# A minibinder for an Enterocloster core-binding domain

Our target is the core-binding (CB) domain-containing protein from Enterocloster.

Target sequence: MIKEFVNYISSKEASDDTIKDYQLALNKIESDCNQDLNNISQDTLKEYIHRMKSAGLTLTTVKHRFYILLAYYKWAVASKYIDVNPVEGIMSEVDKWYAMA

Starting binder: GLTPEQRKADRQVNIMLEIFDWLRENGLDDYYGQPEDYDPDETPEEFAARLAKRKAKREALRAKMTPEQLEEPKRMFDAREAEFERRLAAA

In silico complex, binder last:
């Protein structure tokens, strides 16, 4: 579904650089978690924060990826590809989960 | 036509994309970190060139700014982000 989302945002007035950032981040997350984005649970995302910190990524980079994920999942839920947004309820707690990792 | 739920998500996604574009245009694209992710369709040379081009553009924008001018886009982003979060919660 990442390709469909990238096509969706490409129709908007977003810059090519922003669209590329979204595409690469989403592909990286899917690869790192080894799961289709539509099957990733909230618990998997919490564990992913720990892995990103352990890999040396800054909190700022982690928040950047989670902001991109939020946009994807808002679109996916509204488009009926998934029922539940797994980022919902953890966006405000990314700092906390990163600190605990 | 879009459903009400789809229109809400569309507005939210527009806001999120706008934040990223605004940061880039104001030399603040590293405020949320740089994407360091390799594109599998890029050679290592193409990847390095893309990152260098982004860095050069950011540095060129900042070089033309006073310290006050550099802080103004950051203040505007912070105020805009707070407004976007209120809009997202209300949508």
């Amino acid at each position: 579904m990442i390709k469909e989302f990238v096509n969706y945002i490409s129709s908007k007035e977003a810059s090519d650089d922003t669209i590329k950032d979204y595409q690469l981040a989403l592909n990286k997350i899917e690869s790192d978690c080894n799961q289709d984005l539509n099957n990733i649970s909230q618990d998997t995302l919490k564990e992913y924060i720990h892995r990103m910190k352990s890999a040396g990524l800054t909190l700022t980079t982690v928040k950047h990826r989670f902001y991109i994920l939020l946009a994807y999942y808002k679109w996916a839920v509204a488009s009926k590809y998934i029922d539940v947004n797994p980022v919902e309820g953890i966006m405000s707690e990314v700092d906390k989960w990163y600190a605990m990792a | 036509g879009l459903t009400p739920e789809q229109r809400k998500a569309d507005r939210q996604v527009n806001i999120m994309l706008e934040i990223f574009d605004w940061l880039r245009e104001n030399g603040l694209d590293d405020y949320y970190g740089q994407p360091e992710d390799y594109d599998p369709d890029e050679t290592p040379e193409e990847f390095a060139a893309r990152l260098a081009k982004r860095k050069a553009k950011r540095e060129a924008l900042r070089a033309k700014m006073t310290p006050e001018q550099l802080e103004e886009p950051k203040r505007m982003f912070d105020a805009r982000e707070a407004e976007f979060e209120r809009r997202l919660a209300a949508a």

Every structure we discuss, and every effect on binding, comes from computation rather than measurement.

## 1. G33P + F77Y

What G33P + F77Y does to predicted binding is weaken it sharply. The binder's loop residue G33 only grazes target T61 and H64, and its F77, in helix 4, has no lasting contact. The variant cannot be placed reliably on the target. Proline may forbid a backbone shape that glycine allows, but this step cannot separate the changes. The starting design remains our baseline.

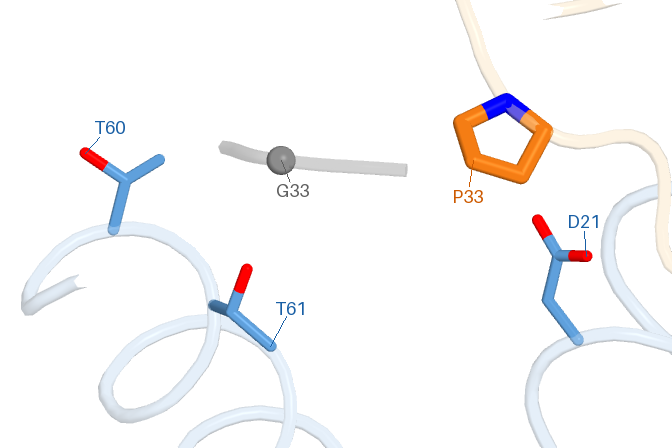
G33P is overlaid on the earlier pose, with the old residue gray, the new one orange, and target D21, T60 and T61 blue. Throughout, dashed lines are the polar contacts of just the one model drawn; the text counts only contacts that most of the models share.

## 2. Q12L + L17Q

Here Q12L + L17Q greatly lowers computed binding. In the binder's helix 1, Q12 hydrogen-bonds to target K74, while L17 nestles among target I9, K12, A14 and Y22. No dependable complex emerges afterward. We remove a hydrogen-bonding group and put a polar amide against largely greasy surface, and either could be costly. We keep neither.

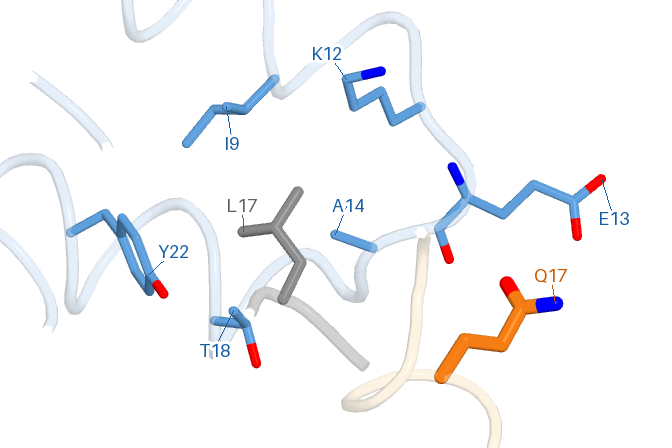
L17Q is overlaid on the earlier pose beside target I9, K12, A14 and Y22.

## 3. D21T + Y31E

With D21T + Y31E, modelled binding weakens. The binder's D21 hydrogen-bonds to target S15 and T18, including the S15 backbone; threonine keeps none of this. Binder position 31 goes from brushing target T60 to hydrogen-bonding with T18, and the binder sits differently. The new bond apparently cannot replace the aspartate's network, so the baseline stands.

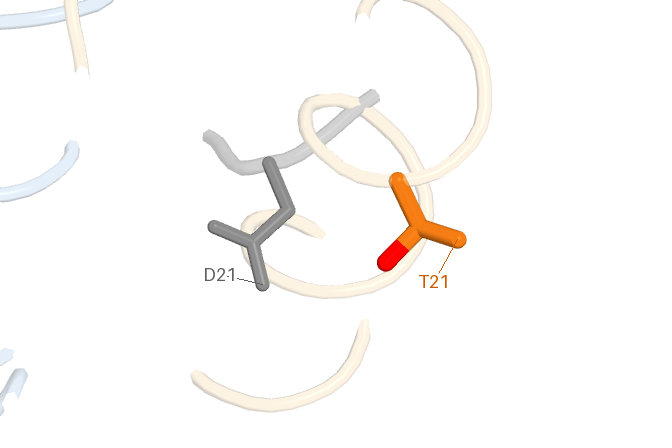
D21T is shown with the old binder overlaid on the new pose, and no target residue near enough to draw.

## 4. Q34N

The Q34N form of the binder is predicted to grip the target less tightly. Its loop glutamine just reaches target T61; asparagine, one carbon shorter, holds no regular contact, and the binder takes a different position. So faint a contact hardly explains the result. We stay with the baseline.

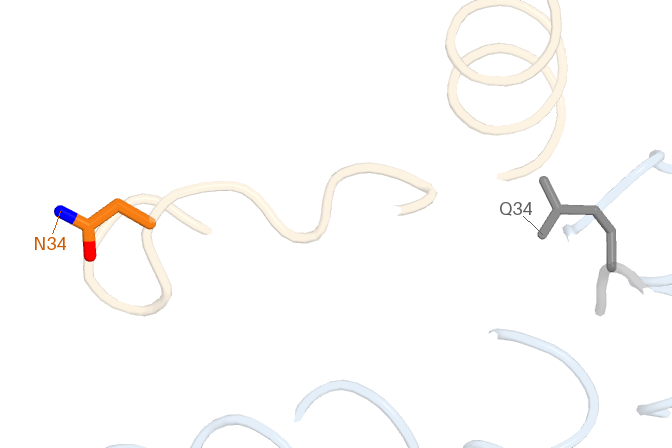
Q34N is shown with the old binder overlaid on the new pose, and no target residue within drawing range.

## 5. F20L + D39A

We modify the binder through F20L + D39A, and its expected affinity falls steeply. Its F20 fits among target T18, Y22, H64, Y67 and I68, while its D39 rests on target K20 and L24 and forms a salt bridge with that lysine. The variant has no trustworthy placement. Leucine may underfill the aromatic pocket, and alanine cannot pair with a charge. Both changes are dropped.

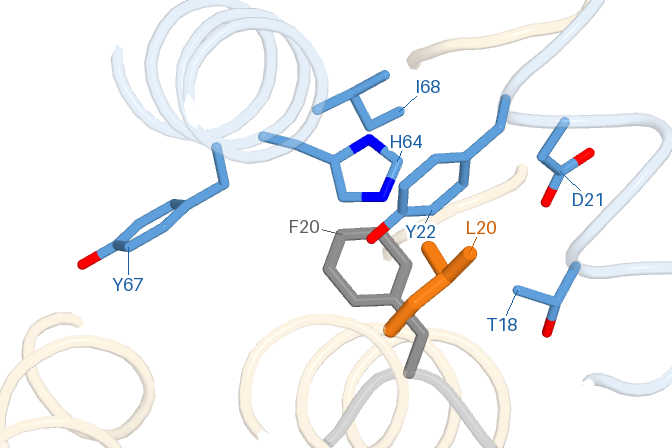
F20L is shown among target T18, D21, Y22, H64, Y67 and I68.

## 6. M16S + G33P + Q34N

What M16S + G33P + Q34N does to computed binding is weaken it severely. The binder's M16 lies against target L70, A71 and K74, whereas its G33 and Q34 merely skim the surface around target T61. The new arrangement is uncertain. Small, polar serine probably gives up methionine's hydrophobic contact, though the loop changes may also contribute. Nothing carries forward.

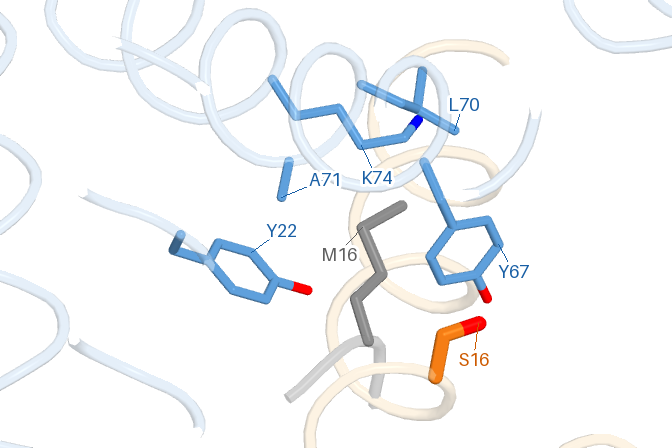
M16S is overlaid on the earlier pose near target Y22, Y67, L70, A71 and K74.

## 7. F20E + P35G

Here F20E + P35G lowers predicted binding by a wide margin. The binder's F20 occupies the pocket around target Y22, Y67 and I68, and its P35 has no consistent partner. We get no convincing complex. Burying a carboxylate there is likely expensive, and glycine may loosen the loop too. The baseline is unchanged.

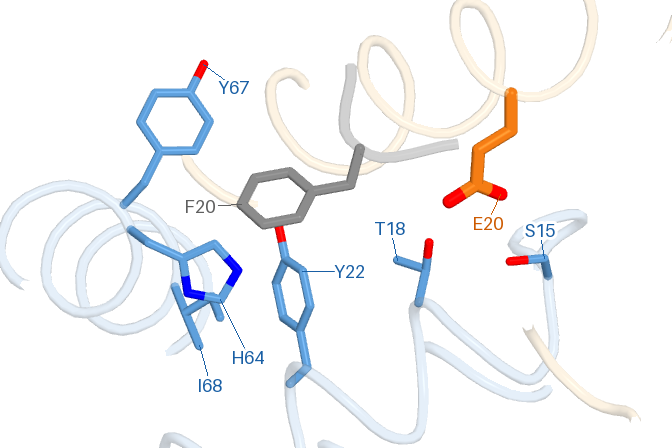
F20E is overlaid on the earlier pose among target S15, T18, Y22, H64, Y67 and I68.

## 8. M16S + Q34N + D37L

With M16S + Q34N + D37L, modelled binding weakens drastically. The binder gives up the methionine that covers target L70, A71 and K74, the glutamine near target T61, and the aspartate that forms a salt bridge with target R65. Where the replacements sit is unresolved. Lost hydrophobic contact is again plausible, but we cannot single out a cause. We set these aside.

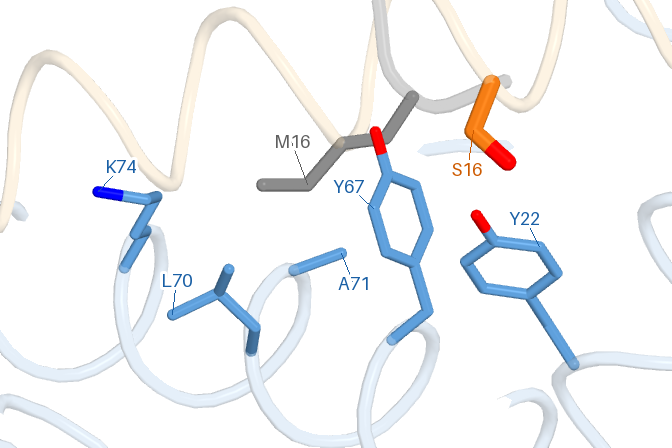
M16S appears on the earlier pose, facing target Y22, Y67, L70, A71 and K74.

## 9. Y32F

The Y32F form of the binder is expected to grip the target far less tightly. Its loop residue Y32 leans on target H64, and with phenylalanine no reliable pose is found. Only a hydroxyl is removed, so we infer that this group matters, perhaps for the loop's shape; the contact itself does not tell us why. Tyrosine stays.

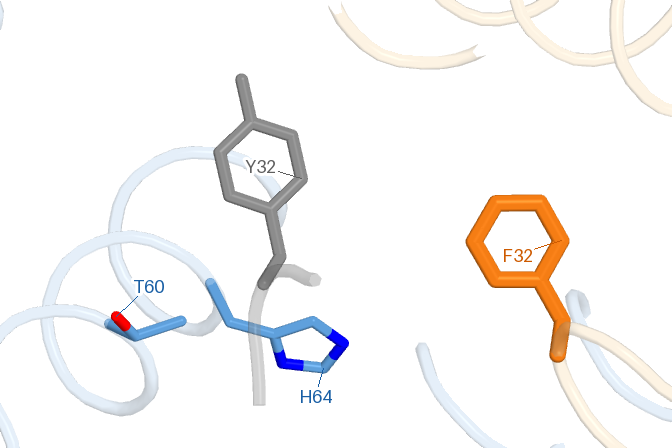
Y32F is overlaid on the earlier pose beside target T60 and H64.

## 10. Y31L + Q34N + Y38E

We modify the binder through Y31L + Q34N + Y38E, and its predicted affinity rises. Before and after, these loop positions only graze target T60, T61 and L24, respectively. The differences lie elsewhere: binder E42 gains a salt bridge to target K20, and binder R50 settles against that lysine despite their like charges. Meanwhile, binder E5 and M16 lose their packing against target A78 and K74, respectively.

The benefit may be indirect, through a rearranged loop. Notice that Q34N alone was unfavorable, so its company matters. All three changes enter the new baseline.

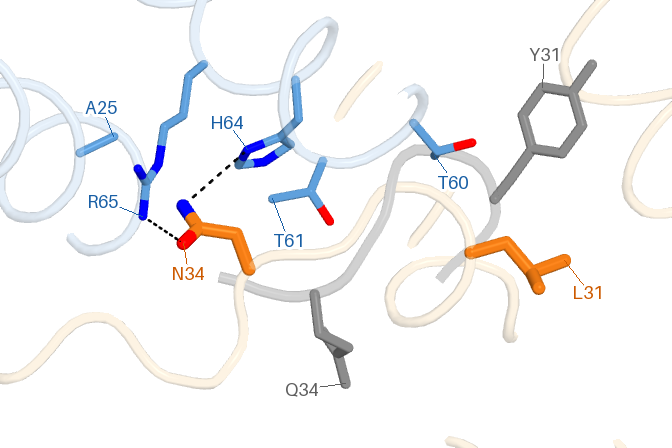
Q34N and Y31L are shown with target A25, T60, T61, H64 and R65.

## 11. Q6L

What Q6L does to modelled binding is weaken it greatly. The binder's Q6, early in helix 1, rests on target A78; with leucine, the complex is no longer well defined. A greasy side chain might seem a natural partner for alanine, but this edge of the interface may prefer a polar group. We retain glutamine.

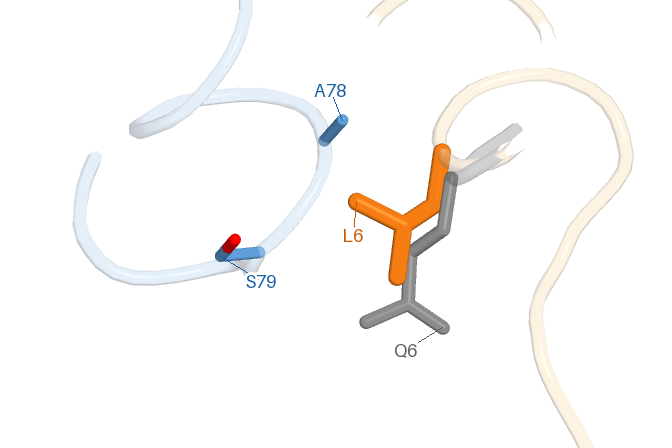
Q6L is shown next to target A78 and S79.

## 12. D10G

Here D10G sharply lowers expected binding. The binder's D10 hydrogen-bonds to target Y8 and forms a salt bridge with target K12, and the variant cannot be positioned with confidence. Glycine has no side chain for either interaction and may also destabilize helix 1. The baseline keeps its aspartate.

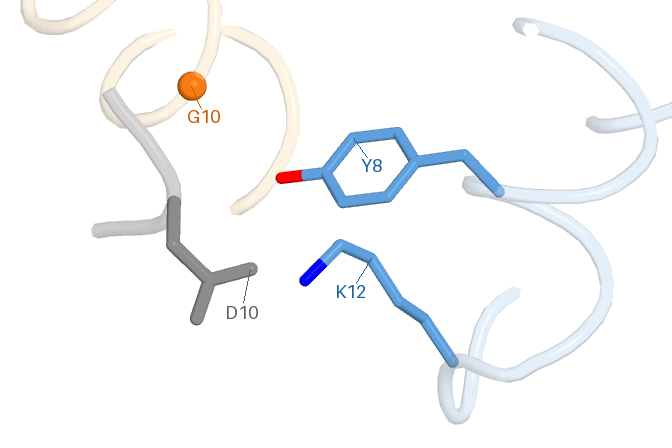
D10G is overlaid on the earlier pose beside target Y8 and K12.

## 13. Q6I

With Q6I, predicted binding weakens greatly. Isoleucine still touches target A78, as glutamine does, but the binder shifts. Its V13 leaves target K12, its R24 loses a salt bridge to target D17, and its E81 loses a hydrogen bond to target Y67. Together with Q6L, this suggests that branched hydrophobic side chains here disturb how the helix seats. Glutamine stays.

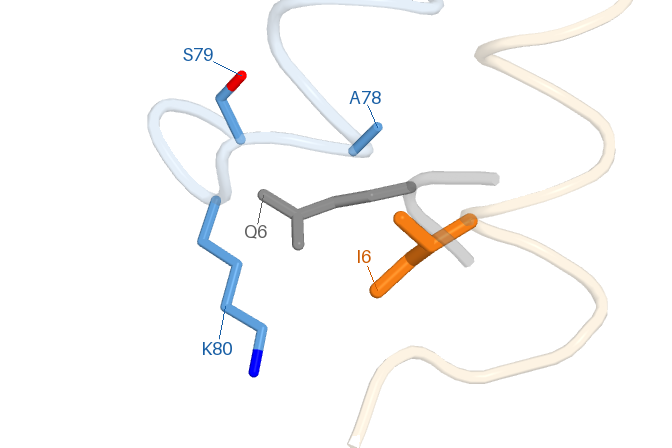
Q6I is shown near target A78, S79 and K80.

## 14. N34Q + E38Y

The N34Q + E38Y form of the binder is computed to grip the target much less tightly. Its N34 and E38 only brush target T61 and L24, yet restoring the original residues leaves no credible pose. Direct contacts do not explain this. Since only Y31L remains from step 10, that change alone evidently does not deliver the gain. We keep N34 and E38.

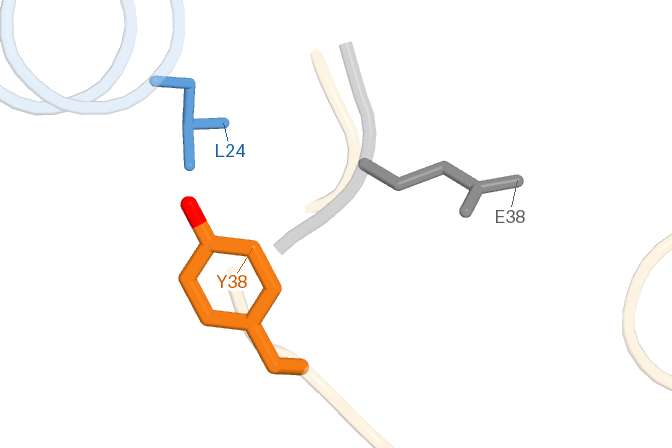
E38Y is overlaid on the earlier pose beside target L24.

## 15. Q12Y + D21I

We modify the binder through Q12Y + D21I, and its modelled affinity falls a long way. In the baseline, its Q12 hydrogen-bonds to target K74, and its D21 to target S15 and T18. The variant's placement is unreliable. Isoleucine's side chain cannot accept hydrogen bonds, which echoes the loss in step 3, though the bulky tyrosine may hurt as well. Neither is kept.

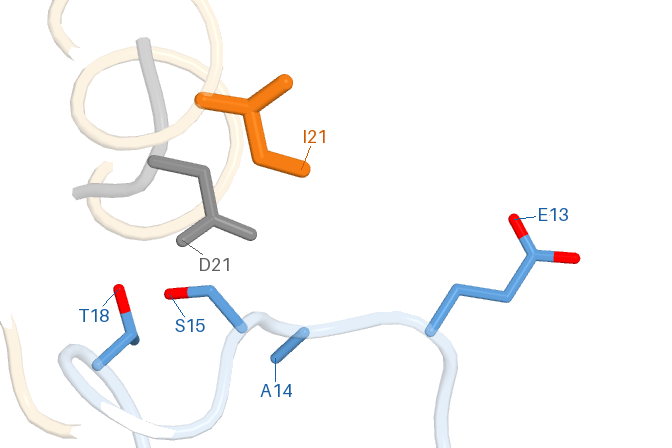
D21I is overlaid on the earlier pose near target E13, A14, S15 and T18.

## 16. I19F + D37L

What I19F + D37L does to predicted binding is strengthen it. In the binder's helix 1, I19 has no lasting contact, whereas F19 reaches target H64. In the loop, L37 gives up aspartate's salt bridge to target R65, keeps contact with target L24 and K28, and adds A25.

Elsewhere, binder M16 trades target Y67 for K74, and binder P35 meets target T61. There are apparent costs: binder E36 approaches the like-charged target D21, and binder R24 loses its bonds to target D17 and T18. Added hydrophobic contact plausibly outweighs these, though we cannot credit either change alone. Both join the baseline.

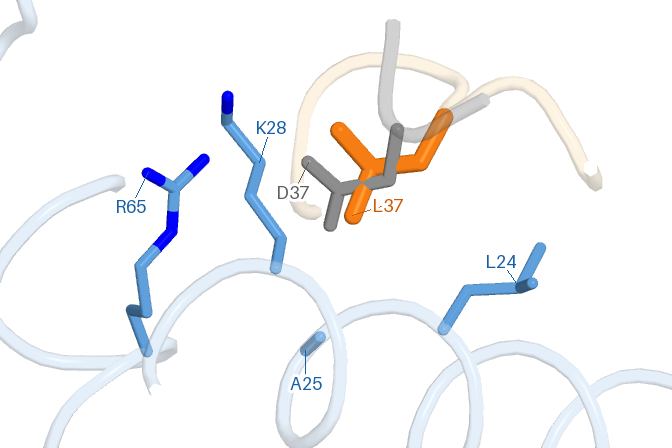
D37L is shown with target L24, A25, K28 and R65.

## 17. F77Y

Here F77Y raises computed binding. In this baseline, the binder's F77 already lies against target H64. Tyrosine preserves that contact, adds a hydrogen bond to the histidine and touches target T60, while binder E81 gains a hydrogen bond to target Y67. The hydroxyl seems to give a well-placed ring a polar partner. In step 1, the accompanying proline or the different background may have hidden this benefit. We keep the change.

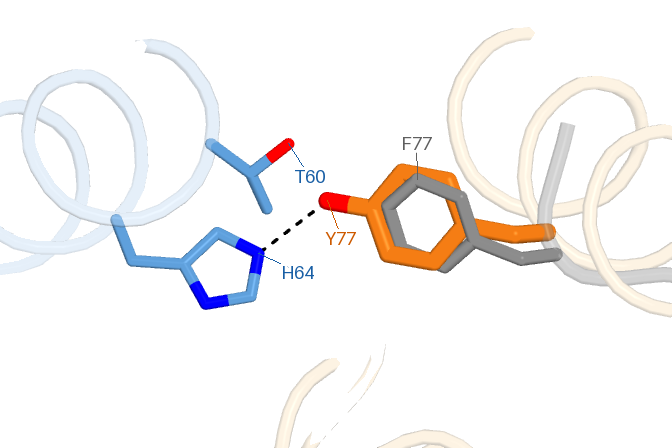
F77Y is shown beside target T60 and H64.

## What this target wants from a binder

Our best design carries I19F + Y31L + Q34N + D37L + Y38E + F77Y and is predicted to bind far better than the start.

Final sequence: GLTPEQRKADRQVNIMLEFFDWLRENGLDDLYGNPELEDPDETPEEFAARLAKRKAKREALRAKMTPEQLEEPKRMYDAREAEFERRLAAA

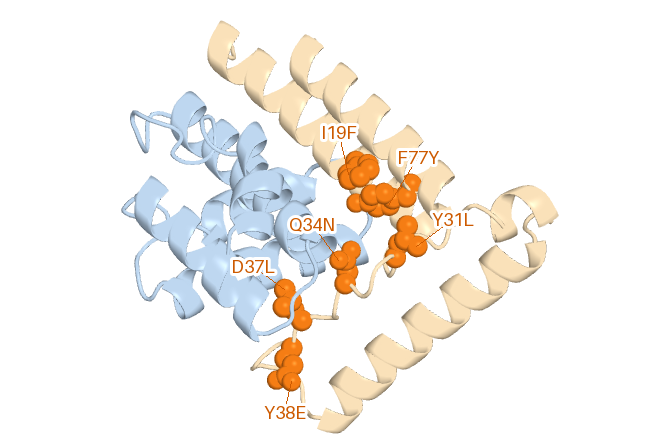
The whole final complex shows the target in pale blue and the binder in pale orange, with side chains that differ from the start as orange spheres.

The predictions favor a hydrophobic face on the binder's helix 1: V13, M16, L17 and the aromatic F20, joined by F19, which now rests on target Y67. They also favor polar side chains around that face, with binder D10 meeting target Y8 and K12, Q12 meeting target K74, and D21 meeting target S15 and T18. Of these positions, only D10 is tested alone; the case for the others rests on contacts and combined changes.

Beyond that helix, the predictions favor binder tyrosines at 32 and 77, each preferred over phenylalanine. In combination, they support a leucine at 37 against target L24, A25 and K28, and the loop set L31, N34 and E38. The binder's acidic D39 and E42 complement target K20.

What they disfavor is leucine or isoleucine at binder position 6, glycine at 10, and combinations that shrink the hydrophobic face, make it polar, remove the aspartate at 21 or put proline at 33. The favored binder preserves its central contacts and their hydrogen bonds, and extends the interface around them.